User: What surface of the phage gp6-like head-tail connector protein does this nanobody cover?

Target: MELEILQDLKNYFGDDYEEEQESTLLFCIKRSIKSFKNKRNYPSAYPQIMIEKDMDKYYSCLLDLSLYWAIKQGYEFQGSHSENSTNRSWESESEIYSLHNVIPIARIL

Starting nanobody: ELQLVESGGGLVQAGGSLTVSCAASGFTVSENNMGWSRQAPGKERELVAGIFSDGYTVYADTVKGRFTISRDNAKNTLYLQMNSLKPEDTAMYYCARLTLAGRRGGFRDYWGQGTQVTVSG

Structure prediction before any mutation:
């Protein structure tokens, strides 16, 4: 999951990506996954394979969270990147969760 | 002038504890993302722990529950408390200021010289 997200971030940044940034991108990805797992609030007995399937279902949310943290840490698009005229902009993780309809997993009472 | 100086490394027996430190100058630790990485001979550098400027912490799975990253803002110093040390934790430990600012503003990842931790077992 982390390496897959990292590759997609590299593709997203294109020519703006520099190898010196890989460690910081990995930290942003780790933060995003940890935040997502906390938001979903998986029960302690929830099977790992089910967590992985759930994360795969919400892959675009994980990518947006990772991009959000990367941008917030000062990553910048150069002006020569002309094929994407719309910058992604979020004020919080909560906005990203709302856009992807991510809520805590329902629990049996 | 930016400086990161690691210290506190040494020889420790398996199961033991050790704290390594990183004194920073030329910038404020609490306003930056900081991290620890390690490199054993013949292996790739591994991210160990990170602390974001807002205090949020992340850890590699290999050290989760045993290592704790922290900072002392009054001393402008980053720490890594290492407990339940294993021979596999033997490595050169590097402190870093981490950034994604690219070339604009002149900021890059900045690494110290490292401190050796050796765990005998």

Reply: It covers a mostly helical patch. The nanobody's CDR2 lies over the target's Phe27, Arg31 and Lys34, while CDR3 reaches target Thr24, Gln73 and the loop at Tyr75. Numbering is sequential along each chain, with no antibody scheme. All structures and binding effects here are computed, not measured.

User: I'm worried that mutating the nanobody's Phe52 to Asp might wreck binding. Should I be?

Reply: Yes, binding is predicted to worsen. In the starting design, our baseline, this CDR2 ring rests against target Phe27, Arg31 and Gln73. The variant has no reliable pose, but a short, charged side chain probably cannot replace that broad packing surface.

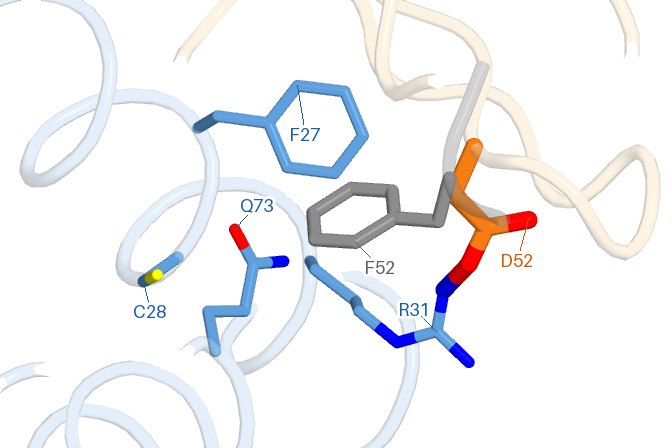
Phe52 to Asp, with the old side chain gray, the new one orange, and target Phe27, Cys28, Arg31 and Gln73 blue. In every panel, a dashed line is a polar contact in that particular model; the text counts only contacts that most of the models share.

User: How does Asp54 to Tyr stack up against the baseline?

Reply: Behind it in predicted binding. Asp54 in CDR2 forms a salt bridge with target Arg31, which neutral tyrosine cannot do. That is a plausible cause, though the variant's placement is uncertain.

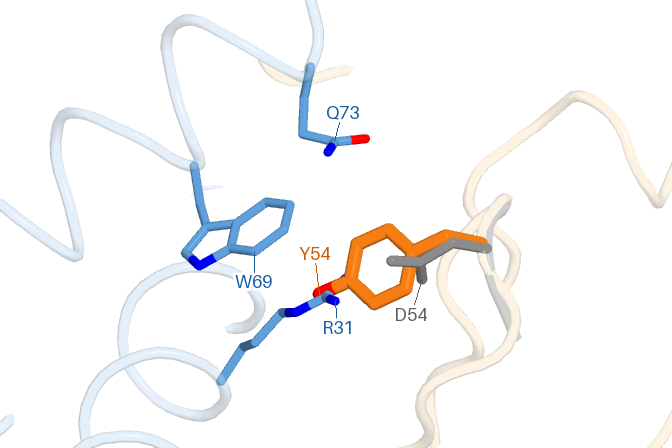
Asp54 to Tyr, overlaid on the baseline pose, with target Arg31, Trp69 and Gln73.

User: Should Phe52 to Gln be avoided?

Reply: Yes, predicted binding drops. No dependable pose emerges, but glutamine is neutral, so the trouble at this position probably goes beyond charge to losing the ring against target Phe27 and Arg31.

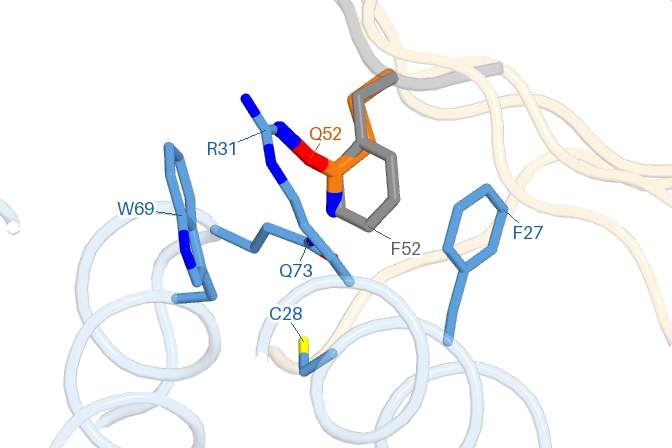
Phe52 to Gln beside target Phe27, Arg31, Trp69 and Gln73.

User: Determine whether Val58 to Gln retains, exceeds or falls short of baseline binding.

Reply: It is predicted to fall short. Val58 in CDR2 nestles against target Phe27, Lys30 and Arg31. The variant cannot be placed with confidence; a longer, polar side chain may suit that ring and those hydrocarbon stems poorly.

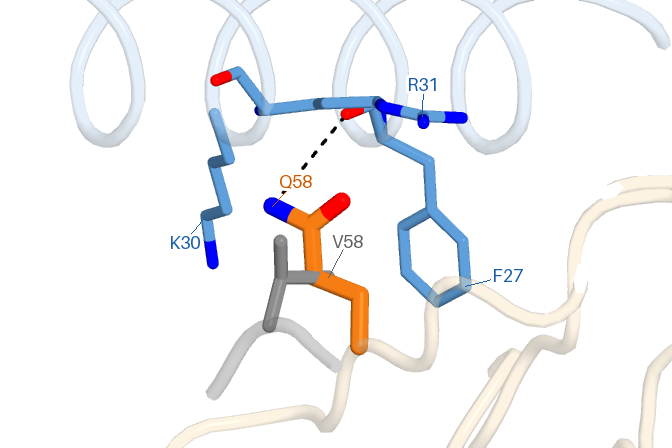
Val58 to Gln beside target Phe27, Lys30 and Arg31.

User: Should I worry about Tyr56 to Gln?

Reply: Yes, binding is expected to weaken. Tyr56 in CDR2 lies against target Arg31 and Lys34, whose long side chains can rest on an aromatic face. Glutamine presumably offers less support, although its contacts are unresolved.

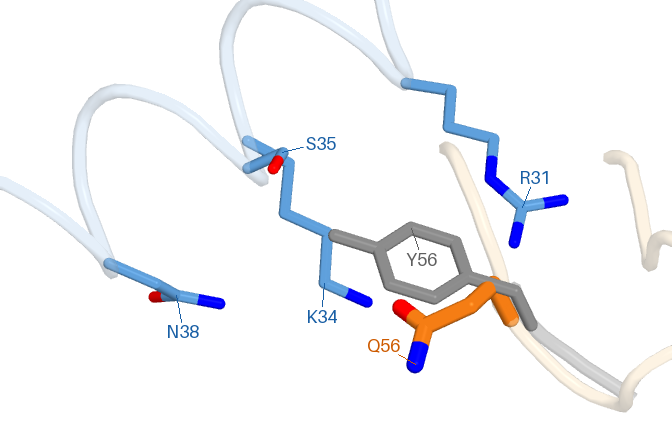
Tyr56 to Gln beside target Arg31, Lys34, Ser35 and Asn38.

User: Where does Phe52 to Glu stand against the baseline?

Reply: Behind it, by prediction. Glutamate could in principle pair with target Arg31, but no trustworthy pose appears. With Asp, Gln and Glu all losing ground, this spot by target Phe27 seems to need nonpolar bulk.

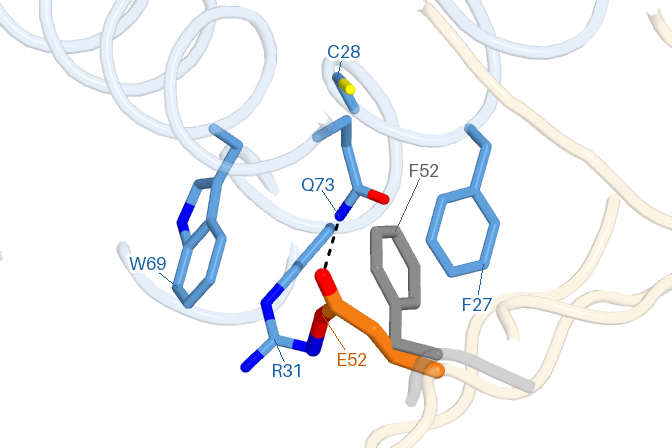
Phe52 to Glu beside target Phe27, Arg31, Trp69 and Gln73.

User: Is Arg103 to Lys a mutation to avoid?

Reply: Not necessarily; it is predicted to be about neutral. Arg103 in CDR3 has no consistent target partner in the baseline. Lysine meets target Glu18 and forms a salt bridge, yet that brings no clear benefit, so arginine stays.

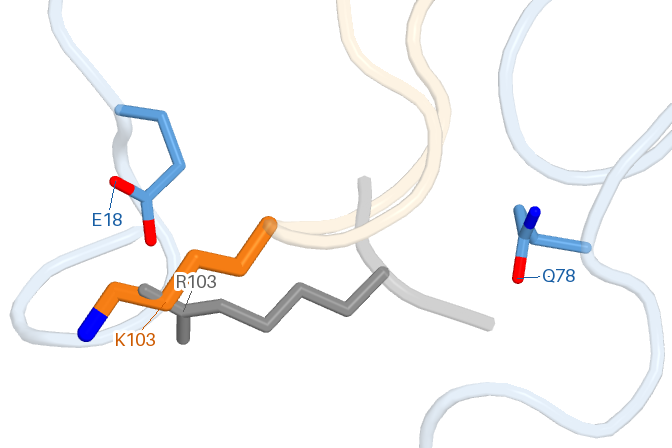
Arg103 to Lys with target Glu18 and Gln78.

User: Does Gly50 to Pro match, beat or trail the baseline?

Reply: It trails in computed binding. Gly50 in CDR2 only grazes target Phe27, and the variant has no clear pose, so contacts say little. Proline may crowd the site or distort the backbone leading to the nanobody's Phe52.

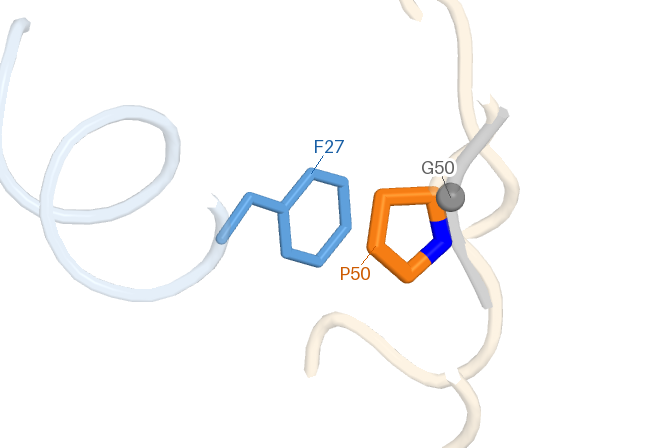
Gly50 to Pro, overlaid on the baseline pose, with target Phe27.

User: I'm worried Tyr56 to Gly might hurt. Will it?

Reply: Yes, according to the prediction. Glycine removes the whole side chain that lies against target Arg31 and Lys34. The pose is uncertain, but together with the glutamine variant, this suggests the ring matters.

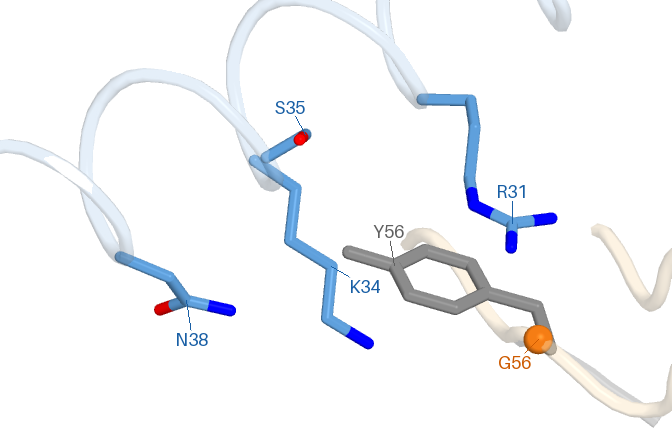
Tyr56 to Gly beside target Arg31, Lys34, Ser35 and Asn38.

User: How does Leu100 to Gln compare with the baseline?

Reply: It comes out ahead in predicted binding and becomes the baseline. Leu100 in CDR3 sits against target Thr24, Ala70, Gln73 and Tyr75, whereas glutamine merely brushes Gln73. Reduced contact does not explain a gain, though a polar side chain may be more comfortable on this partly polar surface.

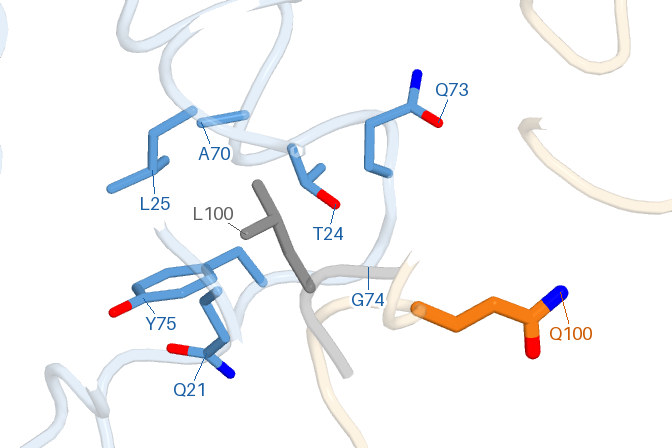
Leu100 to Gln with target Thr24, Ala70, Gln73 and Tyr75.

User: Should I steer clear of Thr99 to Gly?

Reply: No, it boosts predicted binding and joins Gln100 in the baseline. This CDR3 position hydrogen-bonds to target Thr24 through its backbone both before and after. The unchanged contact leaves the cause open; glycine may let the loop settle with less strain.

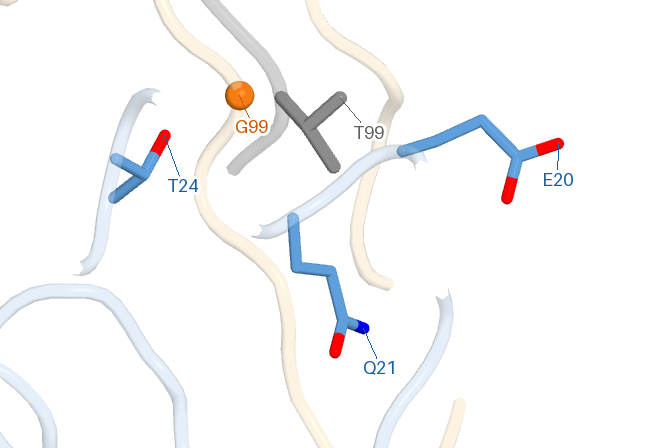
Thr99 to Gly beside target Glu20, Gln21 and Thr24.

User: Determine whether Leu98 to Ser keeps, exceeds or falls short of that baseline's binding.

Reply: Its modelled binding falls short. Leu98 in CDR3 presses on target Phe27, while serine only skims Thr24, Phe27, Gln73 and Phe77. The nanobody's Leu47 also loses contact with target Ser23, and its Phe52 with target Cys28. A small polar residue probably underfills this hydrophobic center.

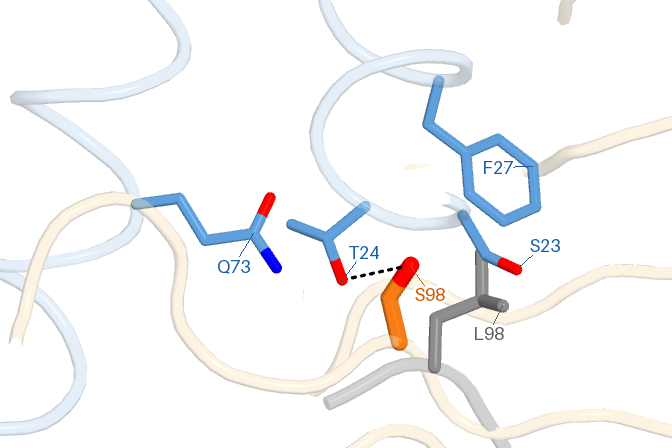
Leu98 to Ser beside target Ser23, Thr24, Phe27 and Gln73.

User: Is Ala101 to Gly cause for concern?

Reply: No, it is expected to enhance binding, and it is carried forward. This CDR3 residue gives up its packing against target Tyr75 but keeps its backbone hydrogen bond to the backbone of target Gln73. The nanobody's Arg103 gains a main-chain hydrogen bond with target Gly74 and contact with Glu76, while its Phe52 picks up packing against target Gln73. Removing the methyl group may let CDR3 lie closer along the target loop.

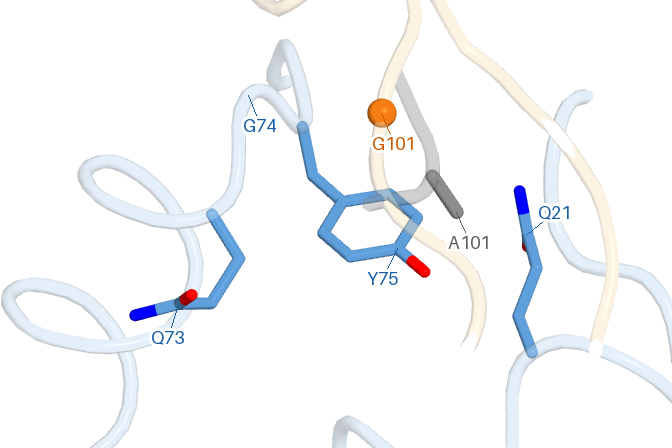
Ala101 to Gly with target Gln21, Gln73, Gly74 and Tyr75.

User: How does Val58 to Phe stack up?

Reply: Far behind the baseline in predicted binding. The ring still meets target Phe27 and Lys30, but no longer Arg31. The nanobody also loses Leu47's contact with target Leu26 and Thr57's backbone hydrogen bond to target Lys34. Extra bulk probably wedges the surfaces apart; with glutamine also unfavorable, a compact side chain seems preferred.

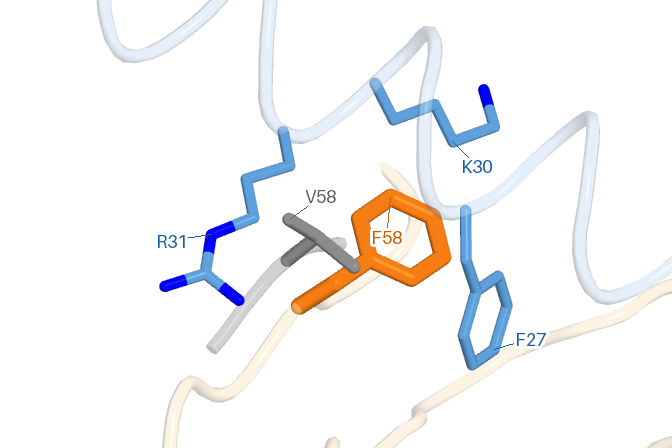
Val58 to Phe beside target Phe27, Lys30 and Arg31.

User: Should Gly101 to Gln be avoided?

Reply: Yes, computed binding drops. Glutamine hydrogen-bonds to the backbone of target Asp16 and leans on Tyr75, but glycine's backbone bond to target Gln73 disappears. The nanobody's Gly102 and Arg103 also lose their backbone bonds to target Gly74. As with alanine, a side chain here seems to hinder close backbone pairing.

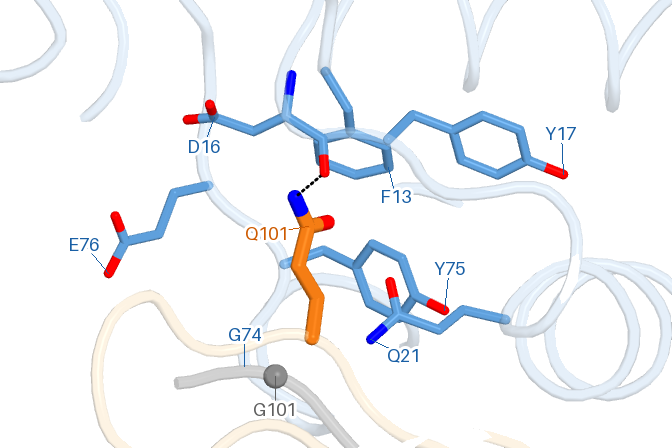
Gly101 to Gln with target Asp16, Gly74, Tyr75 and Glu76.

User: Does Asp109 to Thr retain, exceed or fall short of baseline binding?

Reply: It falls short in the prediction. Asp109 in CDR3 hydrogen-bonds to target Ser23, whereas threonine bonds to the backbone of target Glu20. The nanobody's Arg103 also loses its hold on target Gly74 and Glu76, suggesting that the mutation shifts the wider loop.

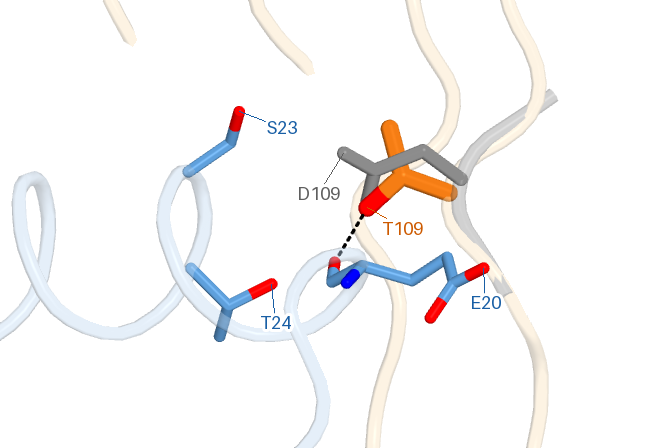
Asp109 to Thr beside target Glu20, Ser23 and Thr24.

User: Which variant is best overall?

Reply: The one combining Leu100 to Gln, Thr99 to Gly and Ala101 to Gly. It is predicted to bind far better than the start, with a confidently modelled interface.

Its sequence: ELQLVESGGGLVQAGGSLTVSCAASGFTVSENNMGWSRQAPGKERELVAGIFSDGYTVYADTVKGRFTISRDNAKNTLYLQMNSLKPEDTAMYYCARLGQGGRRGGFRDYWGQGTQVTVSG

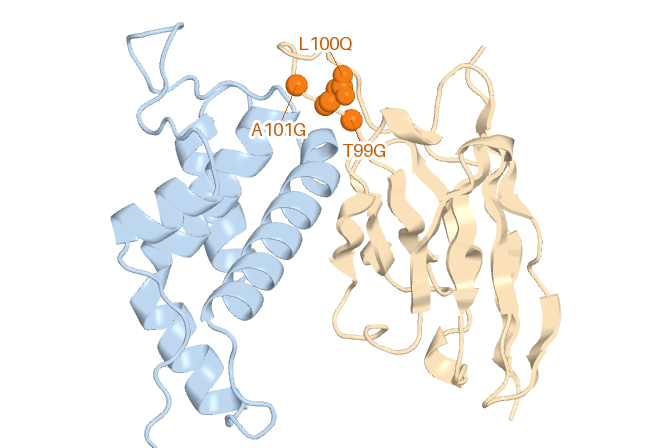
The final complex, with the target pale blue, the nanobody pale orange and the side chains that differ from the start as orange spheres.

User: What does this target want from a binder?

Reply: The predictions favor a fitted hydrophobic cluster around target Phe27, made of the nanobody's aromatic Phe52, compact Val58 and aliphatic Leu98. Beside it, they favor an acid at binder position 54 to pair with target Arg31, and a ring at 56 against target Arg31 and Lys34.

In CDR3, they prefer glycine at 99 and 101, glutamine over leucine at 100, and aspartate at 109 facing target Ser23. Much of this loop's modelled grip comes from its backbone, which bonds to target Thr24, Gln73 and Gly74.

They disfavor polar replacements in the hydrophobic cluster, losing the binder's acid at 54 or ring at 56, proline at 50, side chains at 101 and, especially, a bulky ring at 58.